# Designing a minibinder against a beta-lactamase

The target is a beta-lactamase from Cyclobacterium.

Target sequence: MVRFNYYCYYLILSSVLLCISTSSVKCQQLLNDYLLTLDGSVELSYIIQDKEGNVLSKLNADKKIPSASIIKIPLLIYFMQNVEEGKVKLSDSYQLKEADKVGGSGKLQYKPTAYPATYEYLAKEMIRVSDNTATNILIRKLGLQQFQEWLRENGYKTTQLNRFMMDFEAIALGQQNYLSAEEMNRLLLGLLNGQLLNKASAYQAIEWLKNCEDDNALPHLLPDGIAVAHKTGTLEYVRGDAGILYGEKTIVLTVMVEHFSNVANADKIIAEIGRLAYQEFAQ

Starting binder: EPYQIPYDMGEGDFIRFAKVLLAVAERTGNPEFLELYEEFAELVESGEADRESAREYMRRHHEVARRE

Computed backbone of the complex, before any changes:
Amino acid sequence: MVRFNYYCYYLILSSVLLCISTSSVKCQQLLNDYLLTLDGSVELSYIIQDKEGNVLSKLNADKKIPSASIIKIPLLIYFMQNVEEGKVKLSDSYQLKEADKVGGSGKLQYKPTAYPATYEYLAKEMIRVSDNTATNILIRKLGLQQFQEWLRENGYKTTQLNRFMMDFEAIALGQQNYLSAEEMNRLLLGLLNGQLLNKASAYQAIEWLKNCEDDNALPHLLPDGIAVAHKTGTLEYVRGDAGILYGEKTIVLTVMVEHFSNVANADKIIAEIGRLAYQEFAQ
Amino acid sequence: EPYQIPYDMGEGDFIRFAKVLLAVAERTGNPEFLELYEEFAELVESGEADRESAREYMRRHHEVARRE
């Protein structure tokens, strides 16, 4: 009977799958199966960790990559440390200057001169809409050299802020901002686990990251109601997303895609990795 | 690589980039920087500037700057 032969075939397959059963290796293989379908011209770097810092999966996690706007995560953390130390008050106002205004993401560039932006507003807009004018104001307030020293002193060798947002002259001179997926995940774990900020500051920073408006990457294929505290970034040949995914189990992941054919394809790759990571590690 | 430009560039950003090219030419007095400005400004005026041309002029600017 064809139906009995079919059951024998399924029983053999079920026995093989049971022998391979539910290990972390099995979940990594599912992600590896997806990765084998990718265009050979695309270069992928990622790391996925649980909240304890155990590595669930990684690829090229040490690679030094242009950070795009993902550098705004460590900048937010350093900003909140300055708030904790009393060097910055969230309620204090900064009066916008024409010289502060840069293009790209964000709407602060369209506000009138002397617009009174609180430091809380600047930090929220830096994360929510990746506002570049707000970001550059915060870099000047915190001190570029002081932030770079903080990165080095805390062991972030690859993470670098070498230029302001939209600084075409710096780019033309070969200056760029960098990260690695591993270092970005370490920053996010430190934020999640209360190692970088006090409880109130960490909660606030995470809530702002949950309000990042760009949901085209890590959140895109997740079920409704799954929160992601994250920051996206885009340069001409780099697209990435780094964040904390709040499933039944919390995971932390940074995904960077280089040499993509277009941004939509990079976004699909990141979203599929987010979906697979959720399915395999966060349920 | 280091000259990777922002992805979301509009007409205002091409104008800002052209102004950077001019400012460098004026500051240095180097005619190679002035030539880069004049060529890219023509693309901006004609509406032909885009991300690809901005990247190319960024690359050429970097090459000139390295020789200084």

All structures and binding effects described here are computed predictions, not measurements.

Round 1. With p.Pro2Glu in its N-terminal loop, the binder is predicted to bind much more tightly, and this variant becomes the baseline. Pro2 lies against target Gly174, whereas Glu2 meets target Tyr237. Binder Tyr3 and Gln4 gain contacts with target Ile171 and Pro66, respectively, while binder Arg55 loses its packing against Tyr237. Removing the rigid proline may let the loop settle differently.

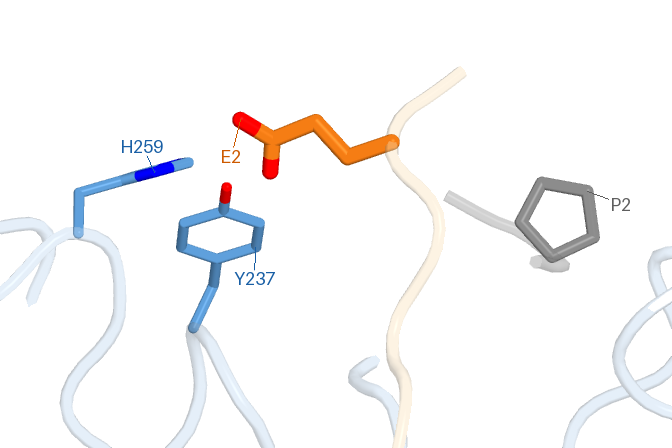
The p.Pro2Glu change, with the old binder laid onto the new pose, the old side chain gray, the new one orange and target Tyr237 and His259 blue. Here and below, any dashes link polar atoms that lie close in one sampled model; some don't hold up in repeat predictions, and the text doesn't count them.

Round 2. The change p.His62Tyr, in helix 3, reduces predicted binding and is dropped. His62 forms hydrogen bonds with the backbone of target Ala172 and Leu173. Tyrosine rests against Leu173 and Gly174 but makes neither bond, a loss that apparently outweighs a new contact between binder Gln4 and target Val238.

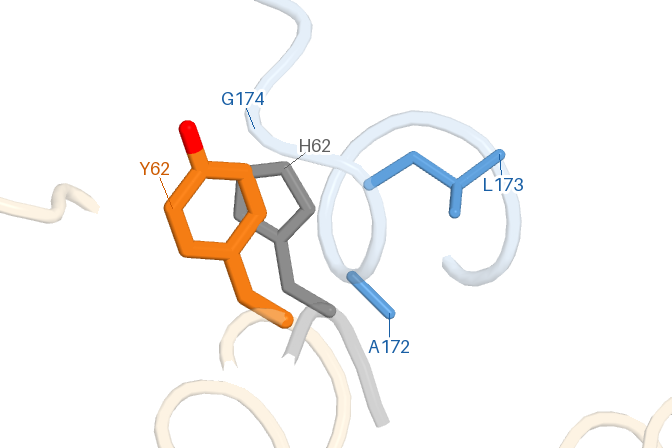
The p.His62Tyr change beside target Ala172, Leu173 and Gly174.

Round 3. Combining p.Tyr3Ile in the loop with p.His61Phe in helix 3 improves predicted binding, and both are carried forward. Ile3 only grazes target Ile171 and Ala172, where tyrosine packs. Phe61 gives up histidine's hydrogen bond to the Ala172 backbone but covers both Ala172 and Leu173; binder His62 also loses its backbone bond to Ala172. Broader nonpolar contact may explain the gain, though neither change can be credited alone.

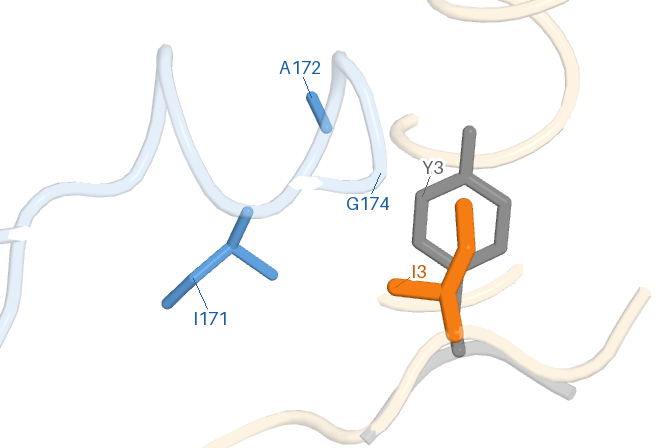
The p.Tyr3Ile change near target Ile171, Ala172 and Gly174.

Round 4. After p.Glu2Ile, predicted binding is essentially unchanged, so the baseline stays. Glu2 now only brushes target His259, while isoleucine leans on target Tyr237. Since charged and nonpolar side chains fare alike, the first round's gain probably does not depend on glutamate's charge.

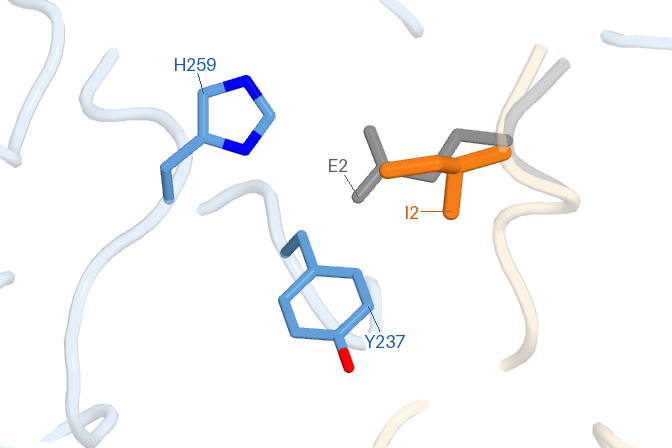
The p.Glu2Ile change with target Tyr237 and His259.

Round 5. The p.Arg16Phe variant, altered in helix 1, is expected to be a much weaker binder and is set aside. Arg16 spans target Val102 and Phe168, but phenylalanine touches only Phe168. A long, flexible side chain seems able to bridge these two patches in a way the rigid ring cannot.

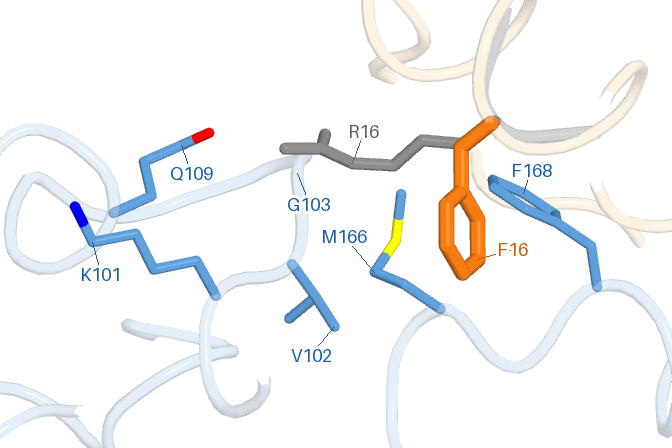
The p.Arg16Phe change among target residues including Val102, Met166 and Phe168.

Round 6. Together, p.Glu2Pro and p.Ile3Leu leave predicted binding about the same and are not kept. Pro2 trades a glancing contact with target His259 for packing against Tyr237. Leu3 skims more target residues than Ile3 without settling on any, and binder Arg55 loses a hydrogen bond to Tyr237. Proline's return carries no evident net cost, so its effect may depend on the surrounding sequence.

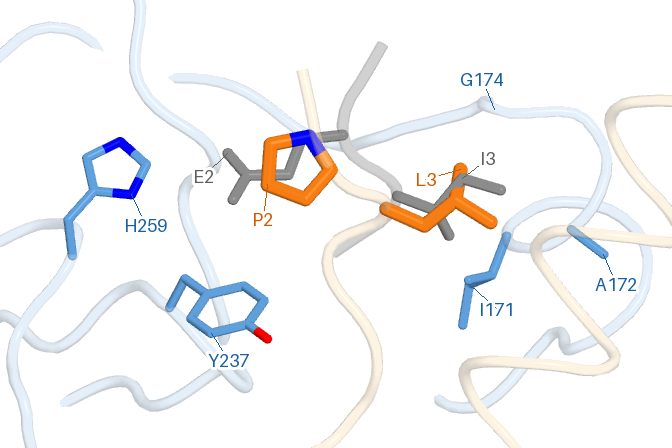
The p.Glu2Pro and p.Ile3Leu changes with target Ile171, Ala172, Gly174, Tyr237 and His259.

Round 7. With p.Phe17Met in helix 1 and p.His62Trp in helix 3, predicted binding is greatly reduced, and the baseline stands. Met17 still meets target Phe168, but Trp62 contacts Gly174 in place of Ala172 and Leu173, losing the hydrogen bond to the Leu173 backbone. Binder Arg16 and Phe61 part from target Val102 and Leu173, respectively, although binder Val20 gains Phe168. The bulky tryptophan may unsettle the interface, but methionine could also contribute.

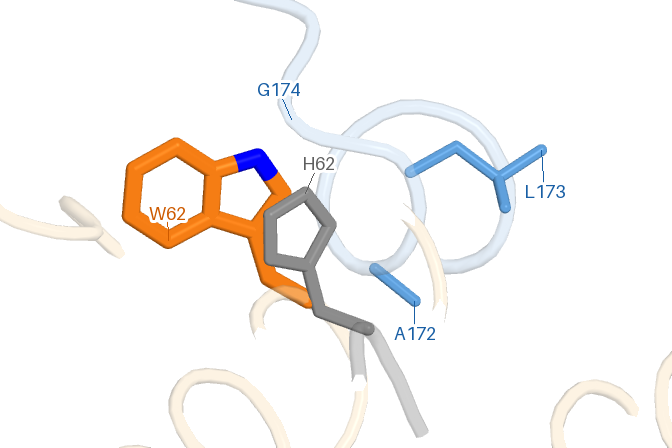
The p.His62Trp change next to target Ala172, Leu173 and Gly174.

Round 8. The loop change p.Gln4Tyr makes little difference to predicted binding, and Gln4 remains. Both residues lie against target Pro66, Leu235 and Tyr237 and bond through their backbone to target Gln176. Tyrosine adds contact with Val238 but lacks glutamine's hydrogen bond to the Tyr237 backbone, and the two effects may cancel.

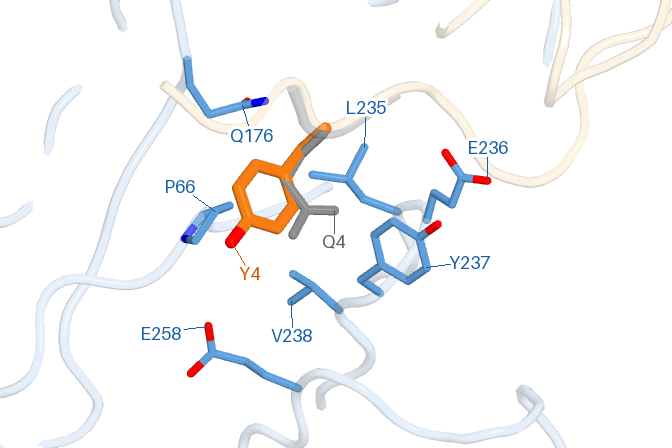
The p.Gln4Tyr change among target residues including Pro66, Gln176, Leu235, Tyr237 and Val238.

Round 9. A design carrying p.Tyr7Phe and p.His62Tyr is predicted to bind more weakly and is discarded. In the loop, Phe7 preserves tyrosine's contacts with target Thr234, Leu235 and Val263. Tyr62 loses contact with target Ala172 and the hydrogen bond to Leu173. Because p.His62Tyr is unfavorable alone in round 2, it is the likelier cause.

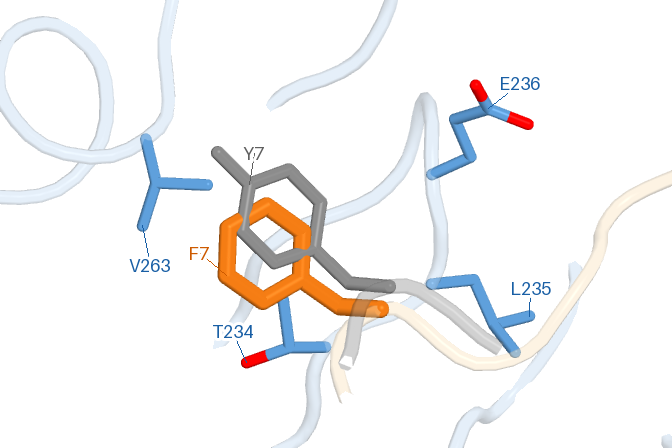
The p.Tyr7Phe change with target Thr234, Leu235, Glu236 and Val263.

Round 10. In helix 1, p.Val24Ile reduces predicted binding, so valine stays. Either side chain rests against target Glu169, and the contacts do not explain why the slightly larger one fares worse.

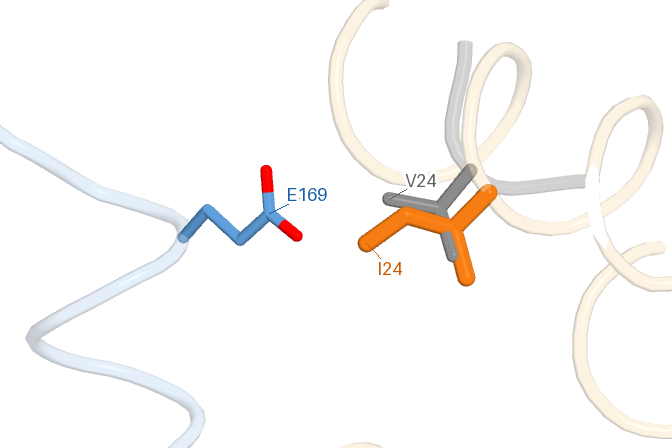
The p.Val24Ile change beside target Glu169.

Round 11. With p.Asp13Ser, also in helix 1, the design is expected to be a far weaker binder and is not retained. Asp13 sits against target Phe168, but the serine variant cannot be placed reliably on the target. The change removes both charge and bulk, and without a dependable structure it is unclear which matters.

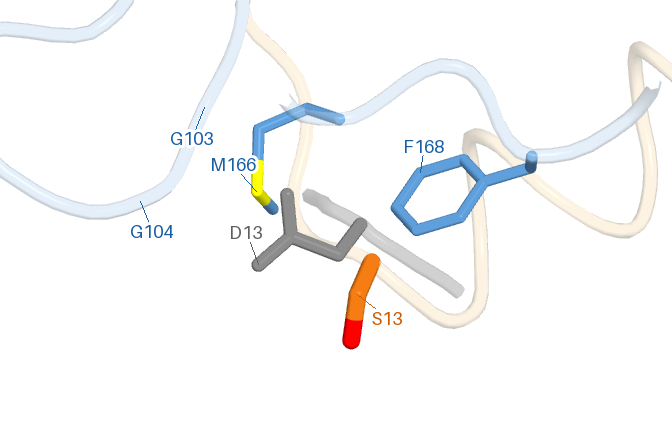
The p.Asp13Ser variant laid onto the earlier design's pose, with target Gly103, Gly104, Met166 and Phe168.

Round 12. Pairing p.Phe61Leu with p.His62Met sharply reduces predicted binding, and neither is kept. In the baseline both positions touch target Ala172 and Leu173; the replacements reach only Ala172, and the hydrogen bond to the Leu173 backbone disappears. Nonpolar character alone seems insufficient here, though the two changes cannot be separated.

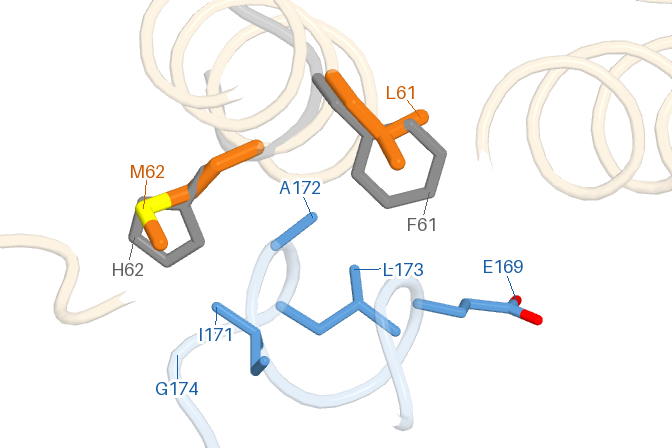
The p.Phe61Leu and p.His62Met changes with target Glu169 and Ile171 through Gly174.

Round 13. The variant with p.Val24Ala and p.Phe61Tyr is predicted to bind more weakly, leaving the baseline in place. The short Ala24 no longer holds contact with target Glu169. Tyr61 keeps Ala172 and Leu173 and adds packing and a hydrogen bond to Glu169, but binder His62 loses its bond to Leu173. The new interactions apparently fail to offset the losses, although neither change is tested alone.

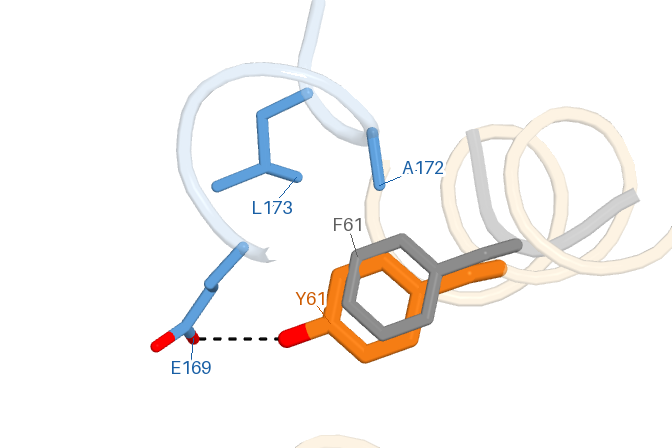
The p.Phe61Tyr change near target Glu169, Ala172 and Leu173.

Round 14. Near the end of helix 3, p.Arg66Lys leaves predicted binding effectively unchanged and is not adopted. Both residues are positively charged and neither touches the target consistently, which probably accounts for the tolerance.

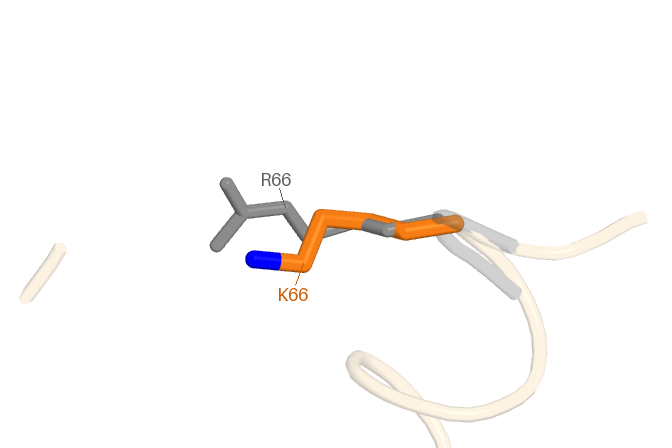
The p.Arg66Lys change, with no target residue close enough to be drawn.

Round 15. With p.Ile5Val in the loop, the binder is predicted to bind more tightly, and the change is kept. Valine, like isoleucine, lies against target Glu236 and pairs with it through a backbone hydrogen bond. Binder Gln4 meanwhile loses its backbone bond to target Gln176, so the contacts offer no clear reason for the gain.

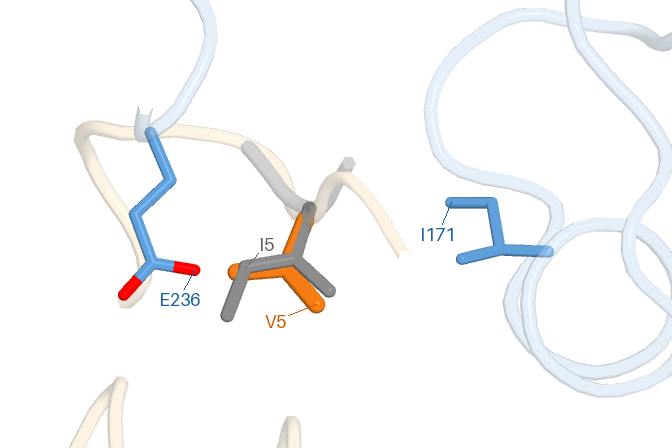
The p.Ile5Val change with target Ile171 and Glu236.

The best design carries p.Pro2Glu, p.Tyr3Ile, p.Ile5Val and p.His61Phe, and is expected to be a much stronger binder than the starting one. Its interface is modelled with confidence.

Final binder: EEIQVPYDMGEGDFIRFAKVLLAVAERTGNPEFLELYEEFAELVESGEADRESAREYMRRFHEVARRE

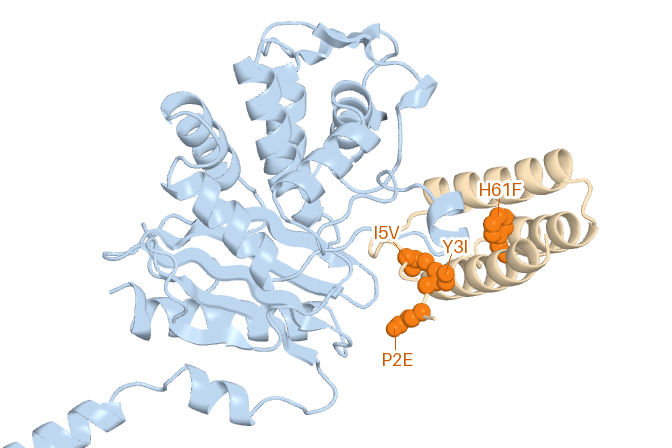
The final complex, with the target pale blue, the binder pale orange and side chains that differ from the start as orange spheres.

The predictions favor a binder that engages two main patches of this target. Around target Phe168, binder Pro6, Met9, Asp13, Arg16, Phe17 and Met58 supply the packing, with Arg16 also reaching Val102 and Arg27 forming a salt bridge to Glu169. At the adjoining target Ala172 and Leu173, the favored pair is an aromatic Phe61 and a hydrogen-bonding His62. At the second patch, target Thr234 to Tyr237, binder Gln4, Val5 and Tyr7 provide packing, the first two also bonding to the target backbone, while the positive Arg51 and Arg55 pair with Glu236.

Valine is preferred to isoleucine at binder positions 5 and 24, whereas positions 2, 4 and 66 show some latitude. The predictions argue against serine at 13, phenylalanine at 16, and replacements for His62 that give up its hydrogen bond to target Leu173.